The target is an HMA domain-containing protein from Cyanophyceae.

Target sequence: MVTMTLQLKVPKMACSACVNTIAKAVQSIDPAANVEADPKTKLVKIQTVKPESAIREAIADAGYPAA

Starting nanobody (VHH), numbered sequentially along the chain: QVQLVESGGGLVQAGGSLRLSCAVSGRISSIYSLGWFRQAPGKEREFVAGIYWDDGTTYVADSAKGRFTISRDNAKNSVYLQMDSLKPEDTALYYCAAPVWVRRDGGGVLVLNFYWGQGTQVTVSS

Computed backbone of the complex, before any changes:
Amino acid sequence: MVTMTLQLKVPKMACSACVNTIAKAVQSIDPAANVEADPKTKLVKIQTVKPESAIREAIADAGYPAA
Amino acid sequence: QVQLVESGGGLVQAGGSLRLSCAVSGRISSIYSLGWFRQAPGKEREFVAGIYWDDGTTYVADSAKGRFTISRDNAKNSVYLQMDSLKPEDTALYYCAAPVWVRRDGGGVLVLNFYWGQGTQVTVSS
């Protein structure tokens, strides 16, 4: 399996607590995913072997839909 | 930095039990979770079980449900994988892994970075 780097904009990500919630959502789909989050730019970078659609759905379900 | 040391692997008969241990040292306050992955020859690494560091909630892969239990001993900074009803298909190199929060760019960027142990071999014979 080839890991892909996803770059998602998450407008509601304002602080580190938001980042933790988003990371838990990502890890629920891919427990081995790497996550990088910047609350200033609202960008989340995710290295994962799972489909982008599953990652986006999990983040949205956690209250942080990606644009 | 976080250091992970696995132990408890070995050779066991089918139907038997083993308990794996992962001792954690270093900057443990930044750990997001701690868990176990395994890799059998010719197969990709797969998740087995993990425990969130903040609230102690466990999460277990479907292949391990009902047979494997993950637990944490806060006093020893250790996580255990109790493996019961072992089958030959459980034979693999088992890795302890800890995703850890790291801050970059003056602390504004948060990165979840994985630390891995060197692995402990579990071999289940029929």

The structures and binding effects described here, however plausible, were computed rather than measured.

## Design 1: V109P, L110A, N113P

Judged against the starting nanobody, the first template, the V109P/L110A/N113P variant's predicted hold on the target was far looser. In CDR3, V109 had rested on target E36 and D38, L110 had touched S16 and V19 while pairing backbones with A37, and N113 had grazed N34. The variant could not be placed reliably. The prolines may have distorted this stretch while alanine removed hydrophobic surface.

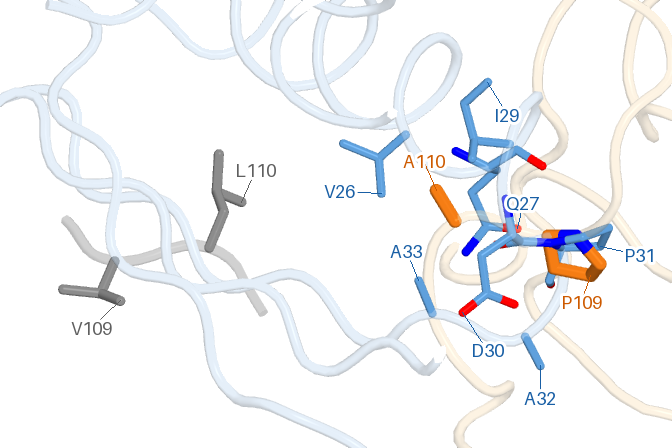
L110A and V109P laid onto the earlier pose near target Q27, P31 and A32, with old side chains gray, new ones orange and target residues blue. Throughout, dashed lines are the polar contacts of just the one model drawn; the text follows the consensus of the predictions, so the two can differ.

## Design 2: Y32H

According to the prediction, Y32H made the binder far better at holding the target. The CDR1 tyrosine had leaned on target K24 and Q27 and hydrogen-bonded to the K24 backbone. Histidine still touched K24 and hydrogen-bonded to N20 and Q27, while binder D54 gained a bond to N20. The smaller ring may have suited these polar helix residues better. This became the template.

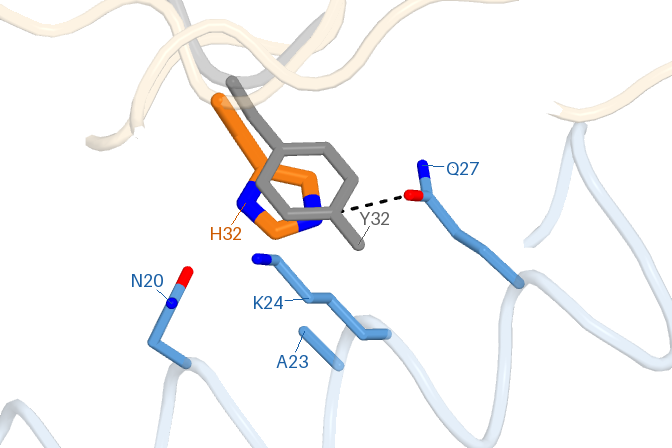
Y32H beside target N20, A23, K24 and Q27.

## Design 3: F114T

As far as predicted binding went, F114T was detrimental. The CDR3 phenylalanine had covered target loop residues A32 and A33, whereas threonine only brushed N34. A short polar side chain probably could not shield that nonpolar patch, and F114 stayed.

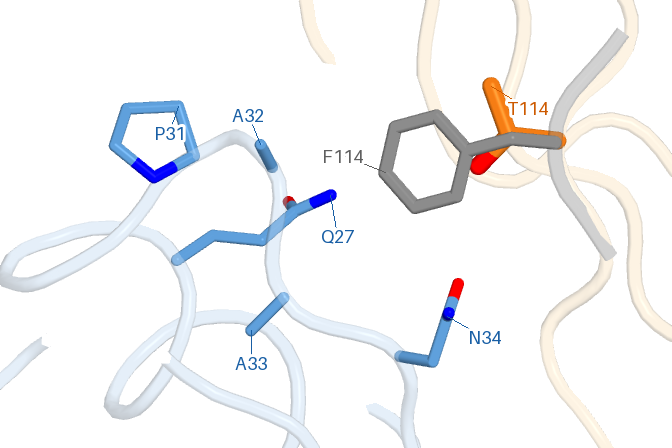
F114T near target A32, A33 and N34.

## Design 4: H32F, Y52W, G108D

For the H32F/Y52W/G108D variant, the computed strength of binding grew. Binder F32 traded histidine's hydrogen bonds for packing across target N20, A23, K24 and Q27. In CDR2, W52 reached target Q27 as well as K24, and in CDR3, D108 formed a salt bridge with target K40 where glycine had made little contact. Binder W101 also gained a hydrogen bond to target N20. No substitution could be credited alone, and all three entered the template.

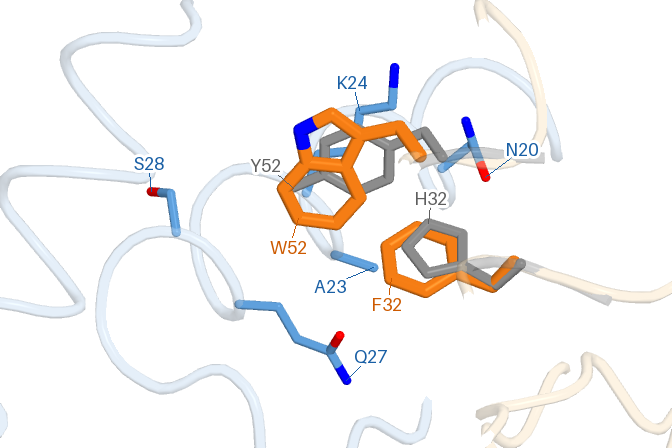
H32F and Y52W beside target N20, A23, K24 and Q27.

## Design 5: R103K, D108H

The binder bearing R103K and D108H was predicted to stick about as well as the template. In CDR3, R103 had only skimmed target S16, and lysine found no steady partner. H108 still touched target K40 without the salt bridge, suggesting that this charge pair was dispensable. Neither substitution was kept.

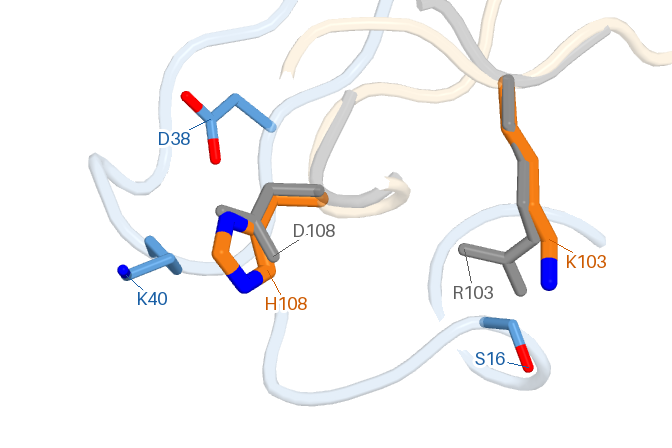
D108H and R103K with target S16, D38 and K40.

## Design 6: W52Y, V109P

With W52Y and V109P, the modelled complex seemed far more loosely bound. Binder Y52 no longer reached target Q27. P109 kept valine's partners, but neighboring L110 lost target S16 and V19, and binder F114 lost A33. Proline's restricted backbone may have shifted CDR3, although the smaller ring at 52 could have contributed. Both were dropped.

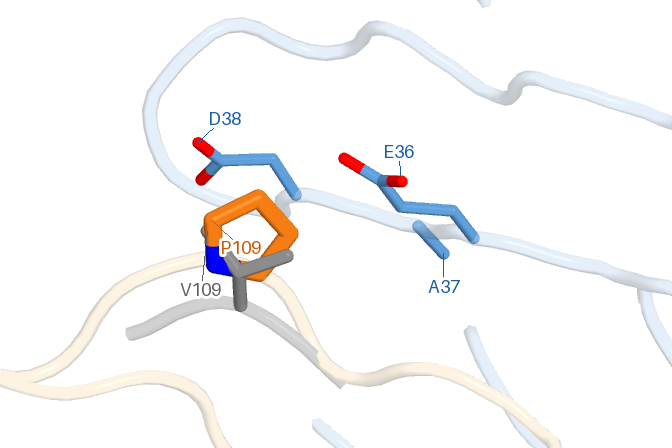
V109P beside target E36, A37 and D38.

## Design 7: F32W, F114N

Against the template, the F32W/F114N variant's expected grip was far looser. Binder F32 had lain across the target helix, and F114 across target A32, A33 and N34. No trustworthy arrangement emerged for the variant, so crowding by tryptophan and lost nonpolar cover at 114 were only possible explanations. The template stood.

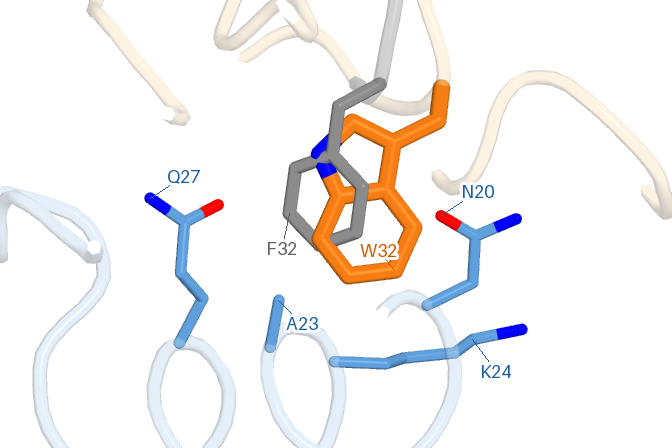
F32W with target N20, A23, K24 and Q27.

## Design 8: L112F

L112F was predicted to make the binder far worse at holding the target. This CDR3 leucine sat against target V35 and shared a backbone hydrogen bond with it. Phenylalanine preserved both interactions and added target A23 and N34, so the contacts did not explain the decline. Perhaps the rigid ring fitted poorly beside the paired backbones. Leucine stayed.

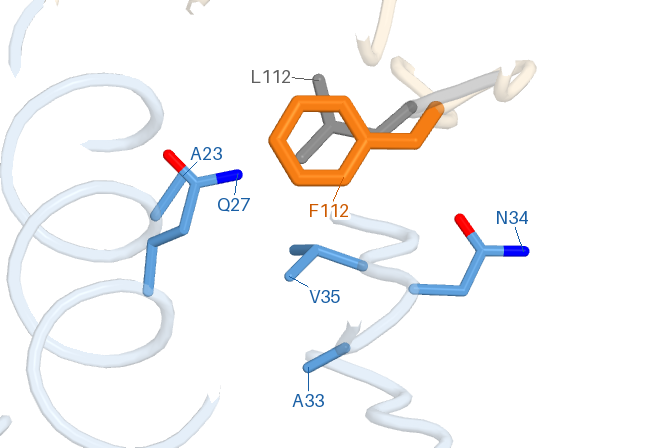
L112F among target A23, N34 and V35.

## Design 9: V111N, L112I

For modelled binding, V111N with L112I was strongly detrimental. Binder N111 still touched target E36, and I112 retained its packing and backbone bond with target V35, leaving no explanation in the contacts. Asparagine's lower strand propensity or isoleucine's branching near the backbone might have been responsible. Neither was adopted.

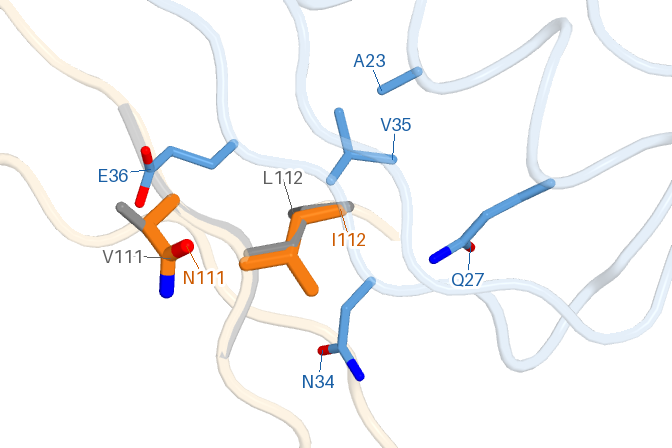
L112I and V111N along target N34, V35 and E36.

## Design 10: L112Y

For the L112Y variant, predicted binding strength shrank sharply. Tyrosine kept the interactions with target V35 and reached A23, but binder W101 lost its bond to target N20, and F114 lost target A33 and N34. As with phenylalanine, the site appeared to prefer leucine's shape, and L112 remained.

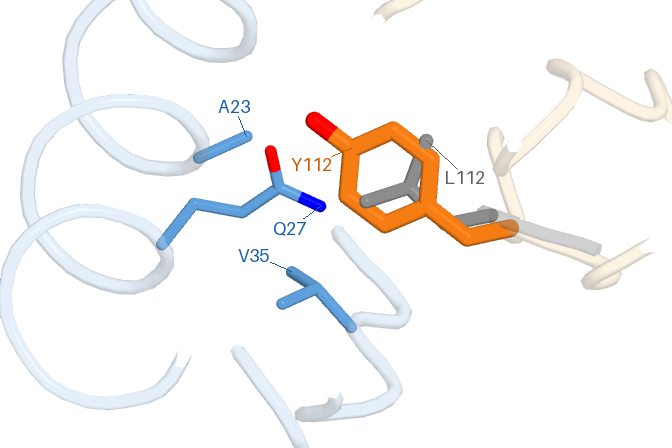
L112Y among target A23, Q27 and V35.

## Design 11: W52F, D108P

The binder carrying W52F and D108P was expected to stick about as well as the template. F52 kept target K24 but lost Q27, while P108 touched target K40 without a salt bridge. Binder Y59 gained contact with target P31, possibly offsetting those losses. The template was unchanged.

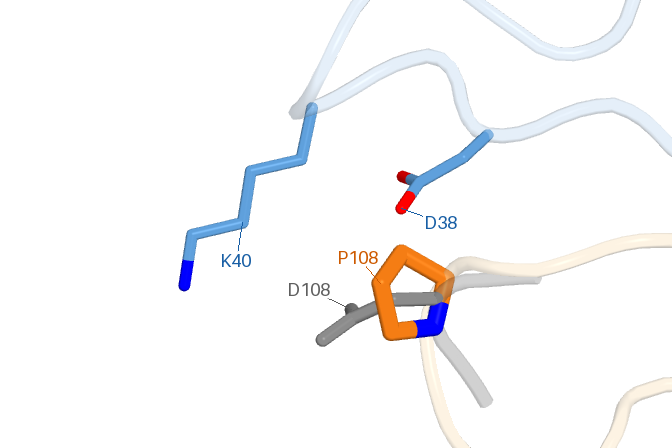
D108P near target D38 and K40.

## Design 12: S33R, P99T

With S33R and P99T, the predicted complex seemed about as tightly bound. S33 in CDR1 and P99 in CDR3 had scarcely reached target Q27. Both replacements hydrogen-bonded to it, and arginine also bonded to the target P31 backbone. The cost of stripping water from these polar groups may have cancelled the gain. Neither was retained.

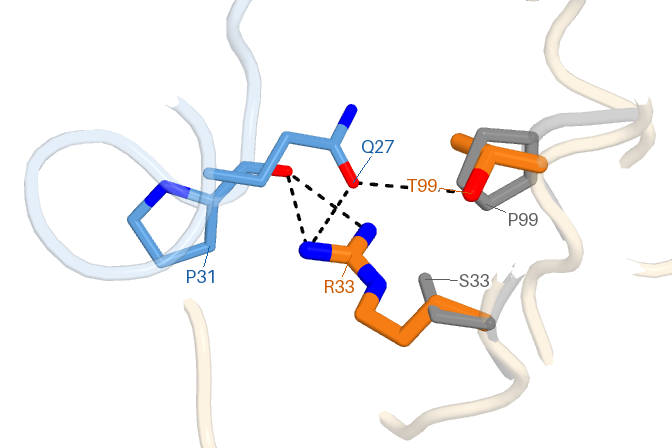
S33R and P99T beside target Q27 and P31.

## Design 13: F32L, D54A, Y59Q

Compared with the template, the F32L/D54A/Y59Q variant's computed hold was neither firmer nor looser. Binder L32 touched only target A23. In CDR2, A54 gave up a hydrogen bond to target N20 and a salt bridge to K24, while position 59 remained peripheral. The contacts did not reveal why these losses were tolerated, and the template stood.

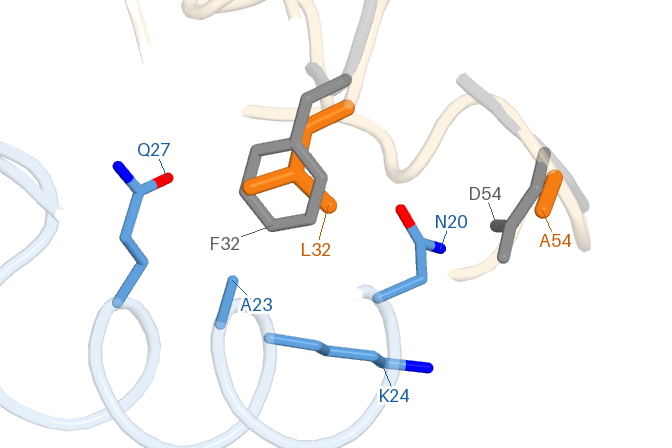
F32L and D54A with target N20, A23 and K24.

## Design 14: F32L, F114W

According to the prediction, F32L with F114W made the binder better at holding the target. L32 again touched only target A23. W114 kept target A32, lost A33 and hydrogen-bonded to N34, while binder W101 gained target V35. Tryptophan's combination of a broad ring and a hydrogen-bond donor plausibly suited this loop edge, but neither substitution was tested alone. Both entered the template.

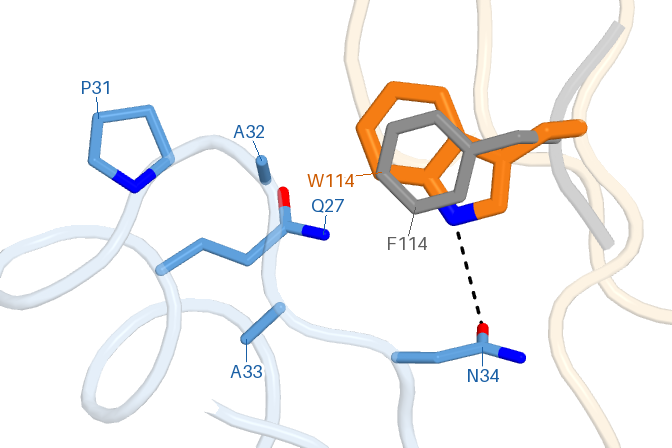
F114W beside target A32, A33 and N34.

## Design 15: P99Y, D108F

In terms of predicted binding, P99Y with D108F was severely detrimental. Binder P99 had lightly touched target Q27, and D108 had rested against target K40. The variant's placement was uncertain. Two bulky rings, or the loss of proline's rigidity, may have disturbed CDR3. Both were discarded.

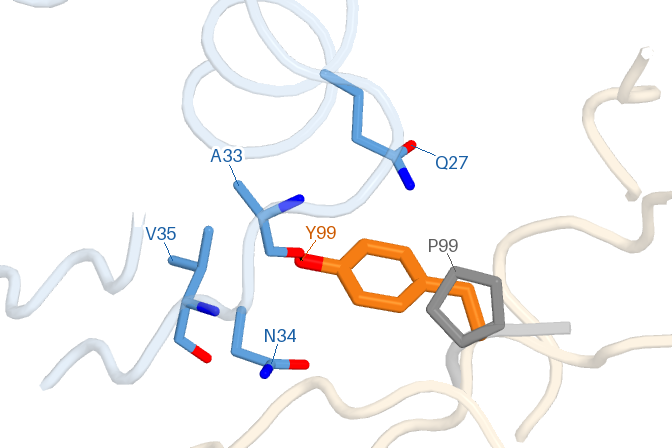
P99Y with target Q27, A33, N34 and V35.

## Design 16: L32I, P99L

For the L32I/P99L variant, computed binding strength fell steeply. I32 lost target A23, while L99 settled against target Q27. Binder D54 lost its bond to target N20 and its packing against K24, and binder D55 lost a salt bridge to K24. This suggested that CDR2 had shifted on the helix, and neither substitution was kept.

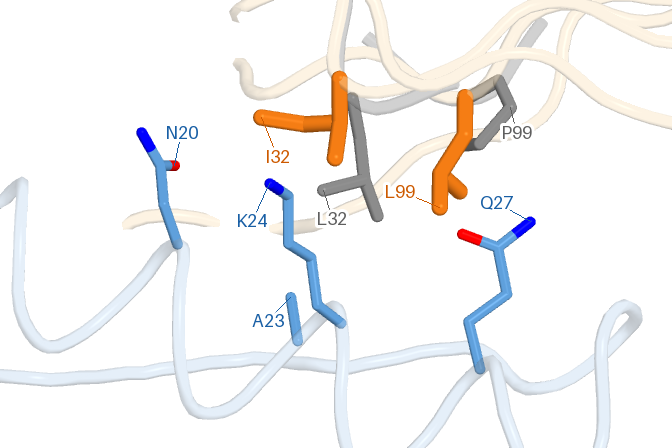
L32I and P99L near target N20, A23, K24 and Q27.

## Design 17: W52F

The binder bearing W52F alone was predicted to stick about as well as the template. Here phenylalanine covered both target K24 and Q27, as tryptophan had, and binder S33 and Y59 gained contacts with target Q27 and P31, respectively. The smaller ring seemed sufficient, but W52 stayed.

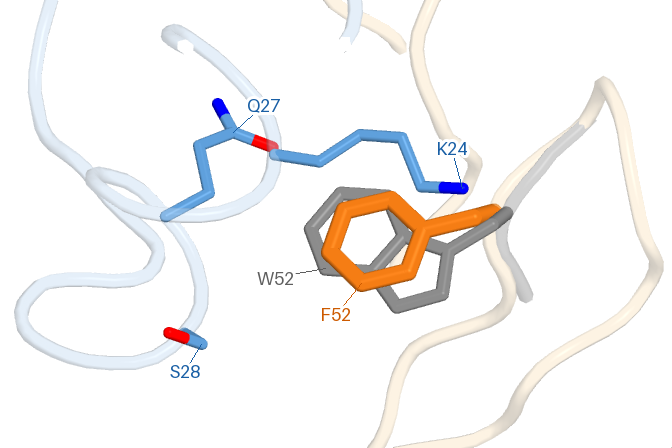
W52F beside target K24, Q27 and S28.

## Design 18: W52F, V109I

With W52F and V109I, the modelled complex seemed just as tightly bound. F52 behaved as before, and I109 kept valine's contacts with target E36 and D38. Both valine and isoleucine favor extended backbones, which probably explained the tolerance. Neither substitution was carried forward.

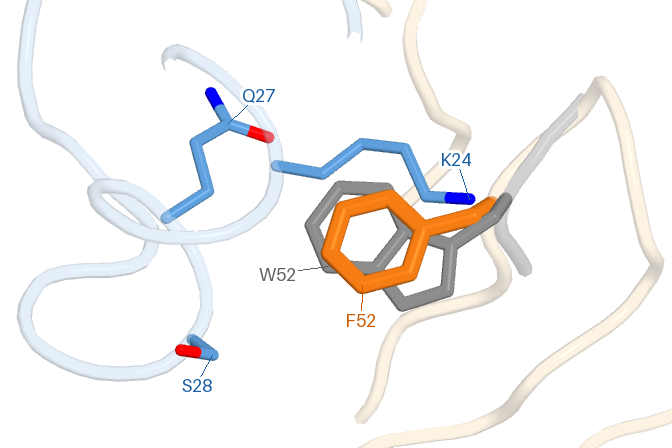
W52F in this variant, with target K24, Q27 and S28.

## Design 19: W52L, W101Q, L112W

Judged against the template, the W52L/W101Q/L112W variant's predicted hold was far looser. Binder W52 had covered target K24 and Q27, W101 had spanned V19, A23 and V35 while hydrogen-bonding to N20, and L112 had paired with V35. The variant had no dependable placement. Removing two broad rings may have cost packing, and tryptophan may have fitted poorly at 112, as the other aromatics seemed to. None of the three was kept.

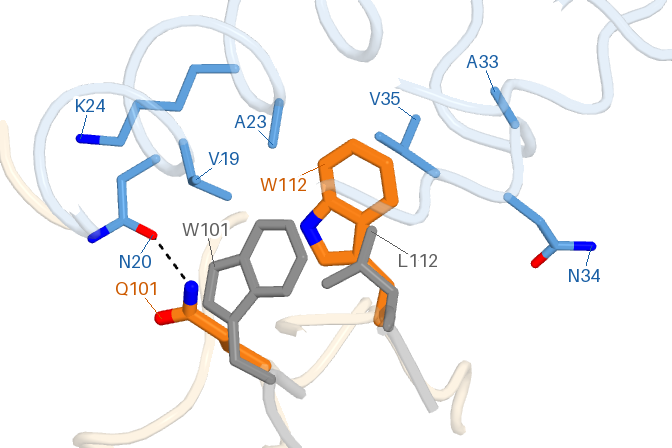
L112W and W101Q with target V19, N20, A23 and V35.

## What the predictions favored

Design 14 was the best overall, with a confidently modelled interface and far better predicted binding than the start. It carried Y32L, Y52W, G108D and F114W.

Final sequence: QVQLVESGGGLVQAGGSLRLSCAVSGRISSILSLGWFRQAPGKEREFVAGIWWDDGTTYVADSAKGRFTISRDNAKNSVYLQMDSLKPEDTALYYCAAPVWVRRDGGDVLVLNWYWGQGTQVTVSS

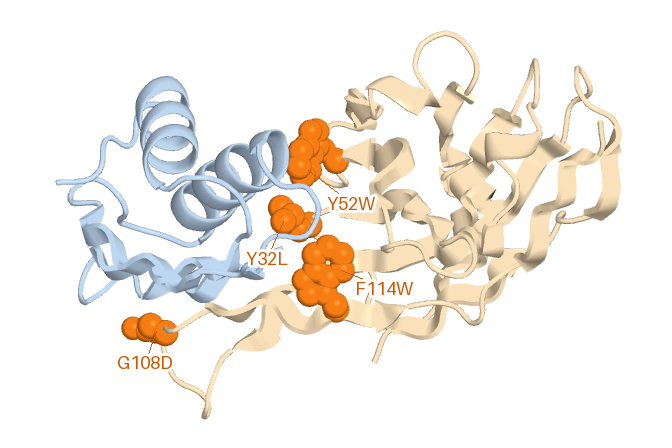
The final complex, with the target pale blue, the binder pale orange and side chains that differ from the start as orange spheres.

The predictions favored a CDR3 running along the target strand, with binder L110 and L112 bonded backbone to backbone with target A37 and V35. They preferred leucine at 112, valine or isoleucine at 109, and a large aromatic at 114 over target A32. Binder W101 lay against target V19, A23 and V35, and R104 paired with target E36, although neither was tested alone.

On the target helix, the favored arrangement put tryptophan or phenylalanine at binder 52 against K24, with histidine, phenylalanine or leucine at binder 32, depending on context. Salt bridges from binder 54 and 108 appeared dispensable.

The predictions argued against aromatics at 112 and small polar residues at 114. They also disfavored proline at 109 and bulky residues at 99, though these were tested only in combination with other substitutions. Extra contacts alone did not ensure tighter predicted binding.